Designing a minibinder against a Bacteroidota RNA-binding protein

The target is an RNA-binding protein from unclassified Bacteroidota, or possibly one domain of it.

Target sequence: MGQGNIITFKDALELFFKKYSSNKQLVQVRIKRLWEEEMGEFIMNETEAISFNNGKLFIKLKNSMLRNELSYSKTVIINNLNKKLGEDIIKEIILF

Starting binder: SLIEQIKEKFKILFALGKIIDILDFKIDKVEKALGGKAKKEKKFPKYVDNKLYQKLMDTKDKTAELILEVGEEIQELIKKEEIKQGLIKNNNN

All structures and effects described here come from computation, and none was measured in an experiment.

1. What do the binder edits K18F and I78L do to the starting design, the first incumbent? Lys18 grazes target Tyr20, and Ile78 packs against target Phe9 and Lys10. Prediction: Binding is essentially unchanged, so the incumbent stays. Phe18 also only grazes Tyr20, while Leu78 keeps both contacts and adds target Ile6. The two similar hydrophobic side chains seem to serve equally well at 78.

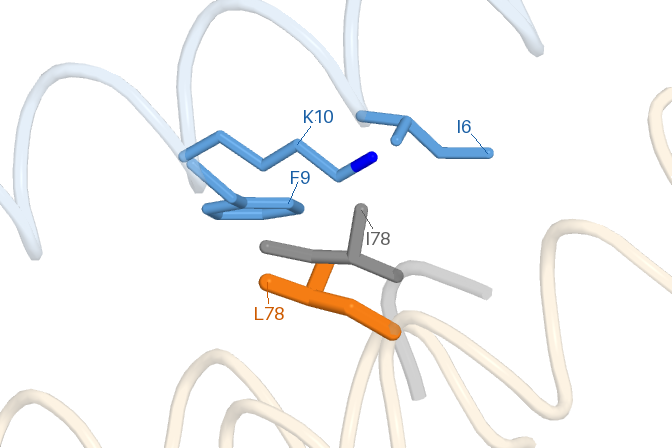
I78L beside target Ile6, Phe9 and Lys10, with the old side chain gray, the new one orange and target residues blue. These views use one predicted model apiece and draw its polar contacts as dashes; some don't hold up in repeat predictions, and the text doesn't count them.

2. How does a mutant with L13E, I78L and Q85E fare? Binder Leu13 rests on target Phe16, Ile78 on Phe9 and Lys10, and Gln85 on Gly2. Prediction: It is far less likely to bind, by the model, and is dropped. No reliable pose emerges. A charge against the Phe16 ring is a plausible cause, though Q85E may contribute.

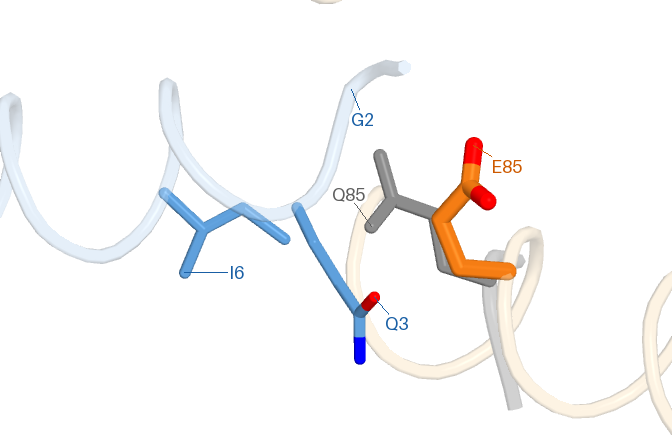
Q85E near target Gly2, Gln3 and Ile6, with the mutant laid onto the incumbent's pose.

3. What follows from F10L, K60A and E72D? Binder Phe10 touches target Phe9, Ala12 and Leu13, Lys60 touches Gln25, and Glu72 has no steady partner. Prediction: The edits stabilize the modelled complex, and this mutant becomes the incumbent. Leu10 gives up Leu13, Ala60 keeps Gln25, and Asp72 remains unpaired. Binder Ala64, Ile67 and Leu68 gain contacts with target Gln25, Leu26 and Val29, respectively. Smaller side chains may let the second helix settle closer, but no single edit can be credited.

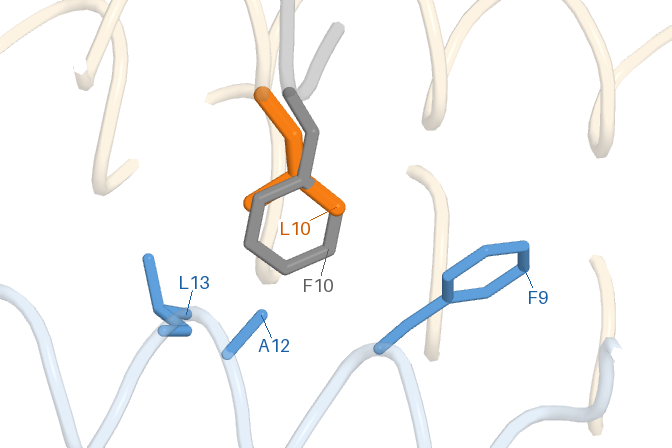
F10L beside target Phe9, Ala12 and Leu13.

4. What happens with F44K and I78L? Phe44, in the binder's loop, lies on target strand residues Ser51, Phe58 and Phe96, while Ile78 meets Phe9 and Lys10. Prediction: Expected binding is about the same, and neither edit is kept. Lys44 finds no lasting partner, and Leu78 again adds target Ile6. The loop's aromatic contact may be dispensable, or gains elsewhere may offset its loss.

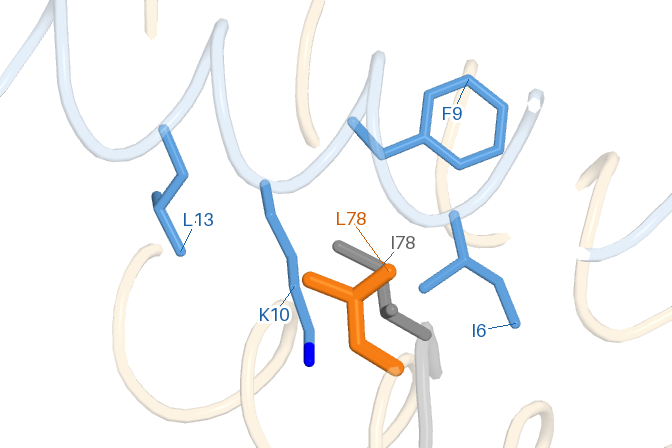
I78L among target Ile6, Phe9, Lys10 and Leu13.

5. What about F44N with E65L? Binder Phe44 covers the same strand patch, and Glu65 leans on target Val29. Prediction: The complex is about as stable in the model, so the incumbent holds. Asn44 leaves the target, Leu65 keeps Val29, and binder Leu68 gains target Arg30. The helices appear able to hold the interface without Phe44.

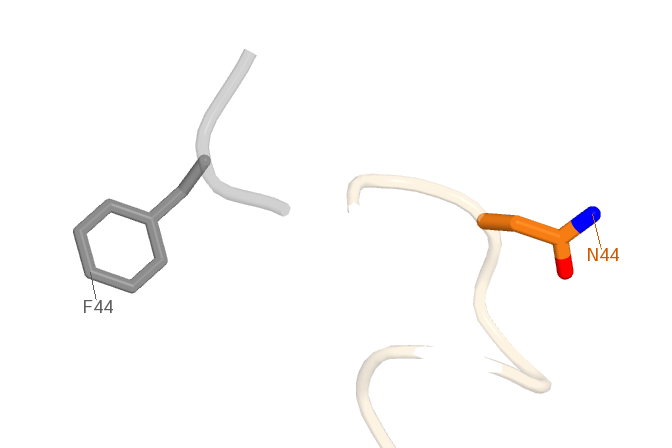
F44N, with the old binder laid onto the new pose and no target residue close enough to draw.

6. Do D28K and K43E alter binding? Asp28, in the binder's first helix, has no steady contact, and loop residue Lys43 brushes target Phe58 and Phe96. Prediction: This mutant is expected to be a stronger binder and takes over as incumbent. Lys28 makes no steady contact either, Glu43 only brushes Phe96, and binder Asp24 loses its hydrogen bond to target Asn23. These contacts do not explain the gain.

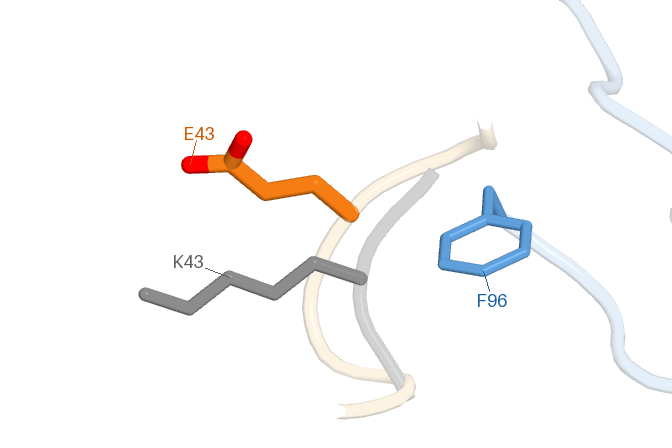
K43E near target Phe96.

7. What comes of F44W, A60K and D72E? In the incumbent, Phe44 sits against target Ala49, Ser51, Phe58, Ile59, Lys60 and Phe96. Ala60 touches target Gln25, and Asp72 now forms a salt bridge with target Arg33. Prediction: The edits are predicted to destabilize the complex greatly and are discarded. Trp44 keeps most of the patch, but Glu72 loses the bridge, and binder Ala64 and Glu65 lose contacts along the target's Gln25–Val29 stretch. Restoring the longer residues at 60 and 72 may unseat the second helix, although tryptophan could share the blame.

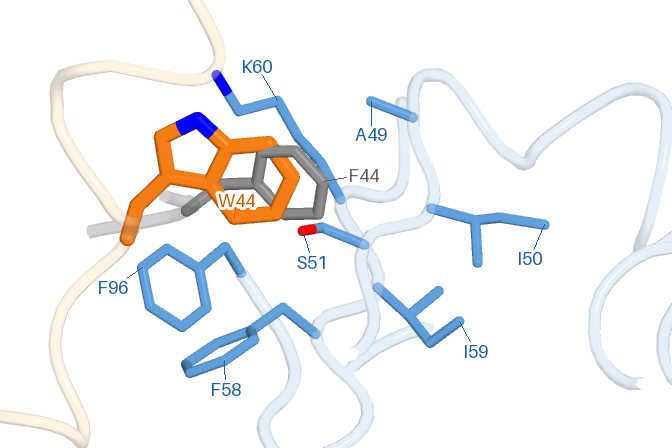
F44W beside target Ala49, Ser51, Phe58, Lys60 and Phe96.

8. How do F44Y and I78Q affect the complex? Binder Phe44 occupies the strand patch, and Ile78 contacts target Phe9 and Lys10. Prediction: They impair predicted binding, and the incumbent remains. Tyr44 has no stable contact. Gln78 touches target Ile6 and Lys10 and hydrogen-bonds to the Phe9 backbone, while binder Gln85 and Leu87 lose target Gly2 and Gln3. A polar group may be a poor substitute for hydrophobic packing at 78, but the two effects cannot be separated.

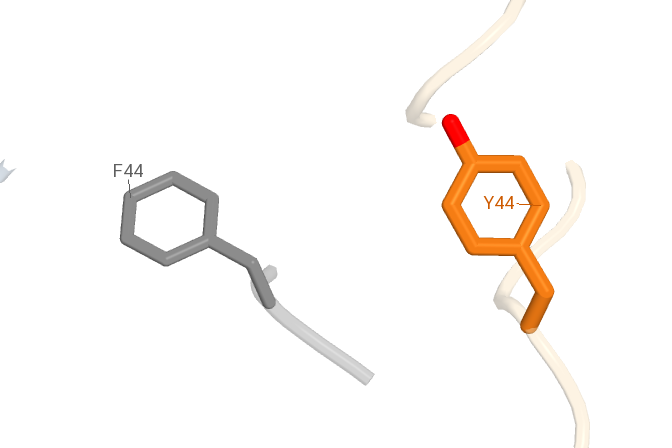
F44Y, with the old binder laid onto the new pose and no target residue within drawing range.

9. What is the effect of L13Y and G17D? In the binder's first helix, Leu13 lies against target Phe16, and the Gly17 backbone hydrogen-bonds to target Tyr20. Prediction: By the model, binding is much less likely, and the mutant is set aside. It has no dependable pose. Added bulk at 13 or a charged side chain at 17 could crowd these two target rings.

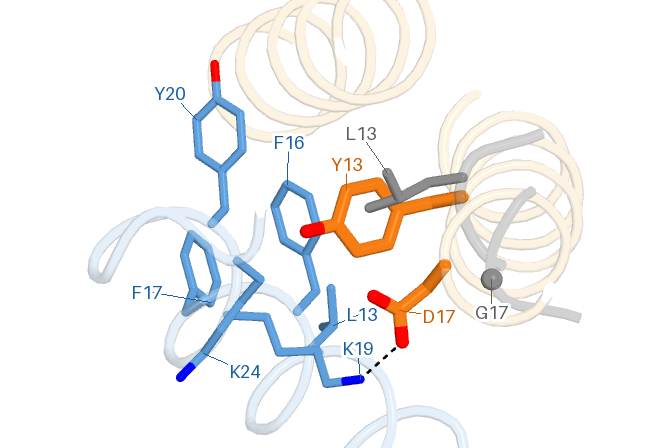
L13Y and G17D near target Phe16, Phe17, Lys19 and Tyr20.

10. Where do G17L and P45Y lead? Binder Gly17 makes its backbone bond to target Tyr20, and loop residue Pro45 has no steady partner. Prediction: A much weaker binder is expected, so the incumbent stands. Leu17 touches target Phe16 and Tyr20 but the hydrogen bond is gone, and Tyr45 reaches target Lys60 and Phe96. Glycine probably permits a close approach that a larger residue blocks, though removing proline may also disturb the loop.

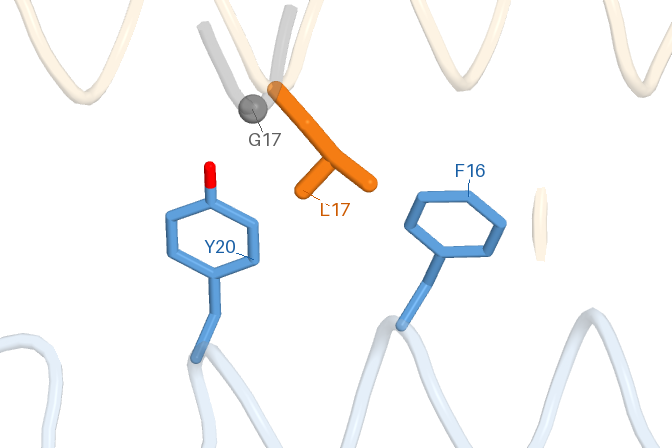
G17L beside target Phe16 and Tyr20.

11. What do I67M, L68V and D72R do in the second helix? Binder Ile67 contacts target Phe16, Phe17 and Leu26; Leu68 contacts Leu26, Val29, Arg30 and Arg33; and Asp72 pairs with Arg33. Prediction: The mutant is predicted to impair binding severely and is not kept. Met67 trades Phe17 for Tyr20, Val68 merely skims Arg33, and Arg72 puts a positive charge near that same arginine. Lost packing and repulsion probably both count.

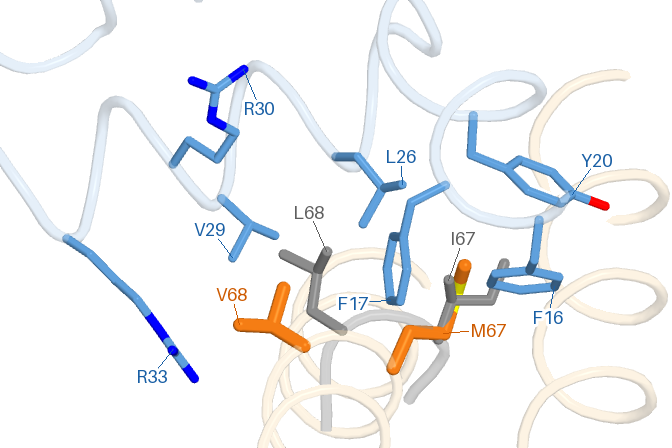
I67M and L68V among target Phe16, Phe17, Tyr20, Leu26, Val29 and Arg33.

12. How does F44K fare alongside D61L? Binder Phe44 rests on the strands, and Asp61 lightly touches target Gln25, Gln28 and Val29. Prediction: Modelled binding hardly changes, and the incumbent stays. Lys44 again leaves the target, Leu61 packs against Gln25, and binder Ile20 gains target Asn23. Either both edits matter little or their effects cancel.

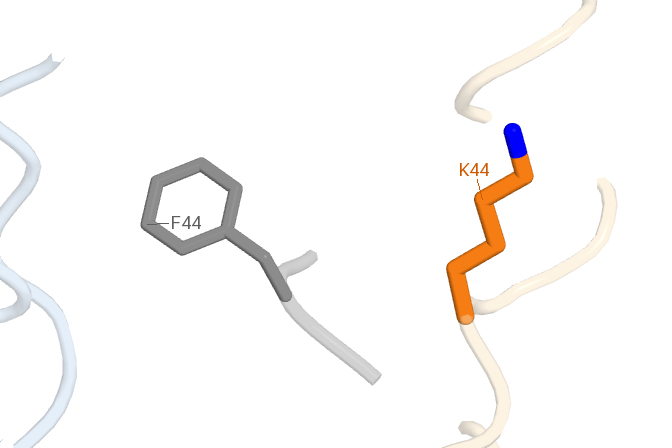
F44K, with the old binder laid onto the new pose and no target residue near enough to show.

13. What results from D61S and L68W? Binder Asp61 skims target Gln25, Gln28 and Val29, while Leu68 sits among Leu26, Val29, Arg30 and Arg33. Prediction: Binding is expected to be about as strong, and neither edit carries forward. Ser61 remains peripheral. Trp68 keeps all four partners, adds target Phe17 and hydrogen-bonds to the Leu26 backbone. There seems to be room for a large ring, without a clear benefit.

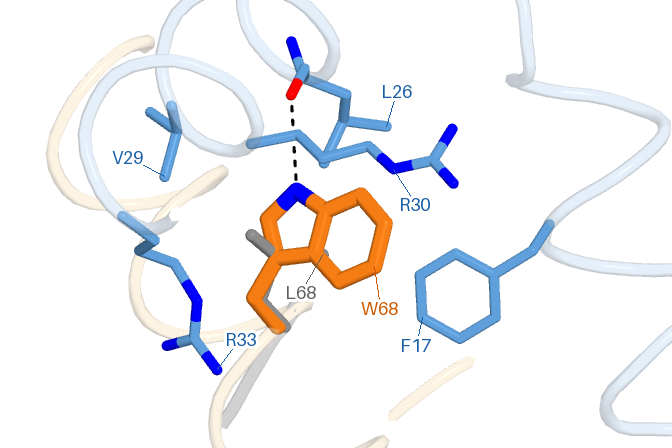
L68W among target Phe17, Leu26, Val29, Arg30 and Arg33.

14. What happens when L10I accompanies F44Y? Binder Leu10 touches target Phe9 and Ala12, and Phe44 lies on the strand patch. Prediction: The pair destabilizes the computed complex and is dropped. Ile10 keeps both partners, but Tyr44 only brushes target Ser51 and Phe96. Tyrosine is a suspect, as in mutant 8, yet lysine and asparagine left this patch without a net penalty, so lost contact alone is an incomplete explanation.

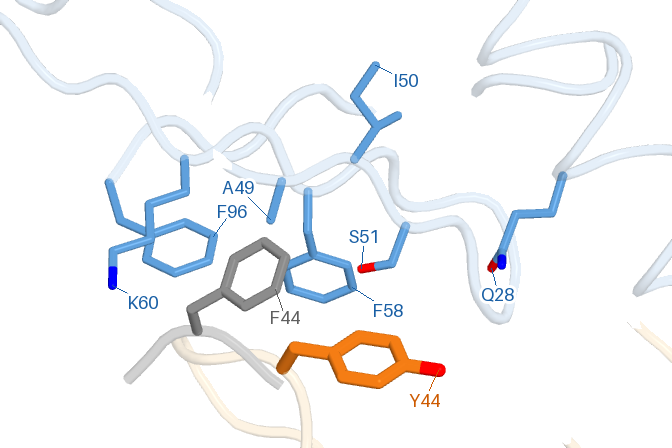
F44Y near target Ala49, Ser51, Phe58, Lys60 and Phe96.

15. How do Y47K and D61L compare with the incumbent? Binder loop residue Tyr47 has no steady partner, and Asp61 grazes target Gln25, Gln28 and Val29. Prediction: They are predicted to improve binding, making this mutant the incumbent. Lys47 has no steady partner either, Leu61 grazes Gln25 and Val29, and binder Ile20 gains target Asn23. That gain also appeared in mutant 12, so the contacts leave the improvement largely unexplained.

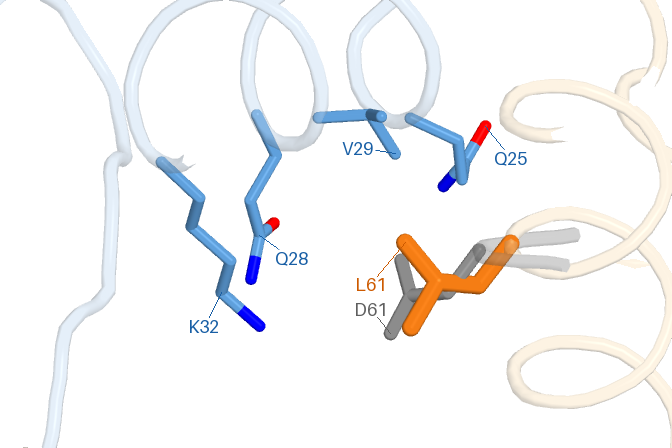
D61L near target Gln25, Gln28, Val29 and Lys32.

16. What do L61Y, L68Y and D72W bring? Binder Leu61 brushes target Gln25 and Val29, Leu68 spans Leu26, Val29, Arg30 and Arg33, and Asp72 bridges to Arg33. Prediction: The model makes this mutant less likely to bind, and it is discarded. Tyr61 packs against Val29. Tyr68 gains target Phe17 and a hydrogen bond to the Leu26 backbone but loses Arg33, and Trp72 has no steady contact. Since 68 tolerated tryptophan, the missing salt bridge is a likely cost.

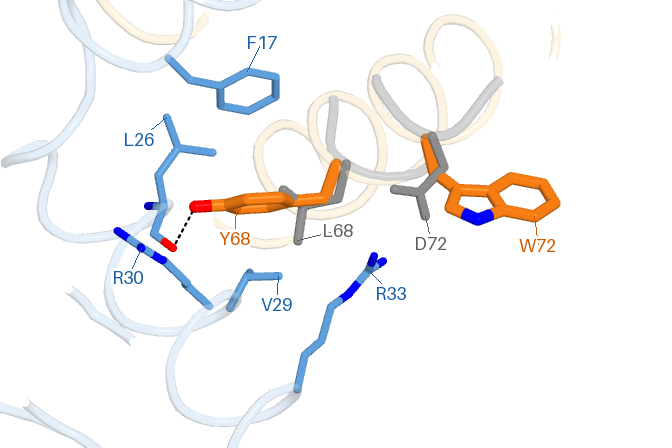
L68Y and D72W near target Phe17, Leu26, Val29, Arg30 and Arg33.

17. What changes with I6V and P45F? Binder Ile6 rests on target Phe9, and Pro45 now touches target Phe58. Prediction: A weaker binder is expected, so the incumbent is retained. Val6 still meets Phe9, but Phe45 has no stable partner, and neighboring Phe44 loses target Ala49, Ile50 and Lys60. Proline may help shape the loop, though the smaller valine could also cost some packing.

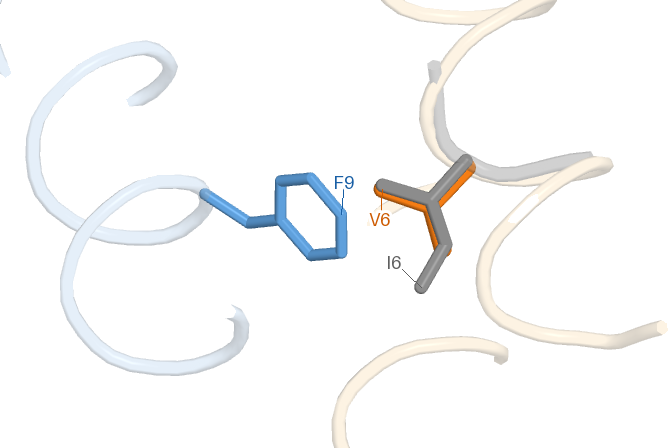
I6V beside target Phe9.

18. What is the outcome of I27L and E43Q? Binder Ile27 just reaches target Gln25, and Glu43 just reaches target Phe96. Prediction: Computed binding is much the same, and the incumbent stays. Both new residues keep those faint contacts, suggesting that these edge positions tolerate modest changes.

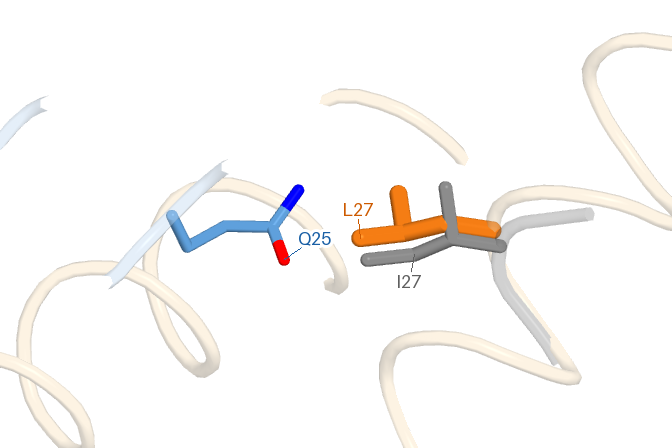
I27L near target Gln25.

The best design overall is mutant 15, which carries F10L, D28K, K43E, Y47K, K60A, D61L and E72D. It is predicted to bind far better than the start, with a confidently modelled interface.

Final binder: SLIEQIKEKLKILFALGKIIDILDFKIKKVEKALGGKAKKEKEFPKKVDNKLYQKLMDTALKTAELILEVGDEIQELIKKEEIKQGLIKNNNN

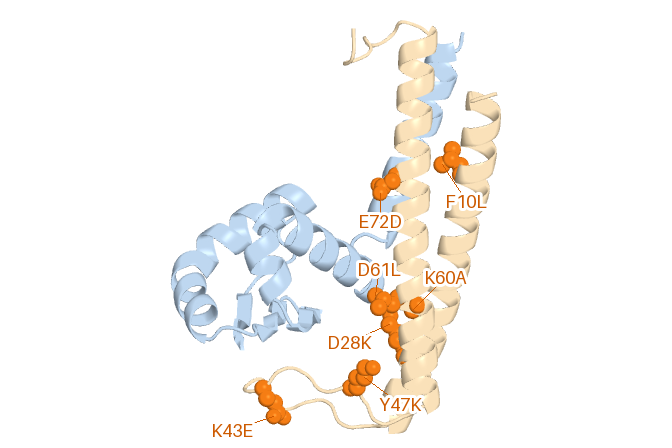
The whole final complex, with the target pale blue, the binder pale orange and side chains that differ from the start as orange spheres.

For this target, the predictions favor hydrophobic packing along its helices. Binder Ile3, Ile6, Leu10 and Ile78 surround target Phe9, with leucine also acceptable at 78. Binder Leu13, Phe14 and Ile67 cover target Phe16, while Gly17 and Asp21 hydrogen-bond to target Tyr20. In the second helix, the favored pattern is small Ala60 and Ala64 by target Gln25, a large hydrophobic residue at 68 against Leu26 and Val29, and Asp72 paired with Arg33. Loop residue Phe44 covers the target's strands, although lysine or asparagine there brings no net predicted loss.

The predictions argue against charge or extra bulk at binder position 13, replacing Gly17 or Asp72, valine at 68, glutamine at 78, tyrosine or tryptophan at 44, and aromatic residues in place of Pro45. Each of these was tried alongside other edits, so their individual costs remain inferences.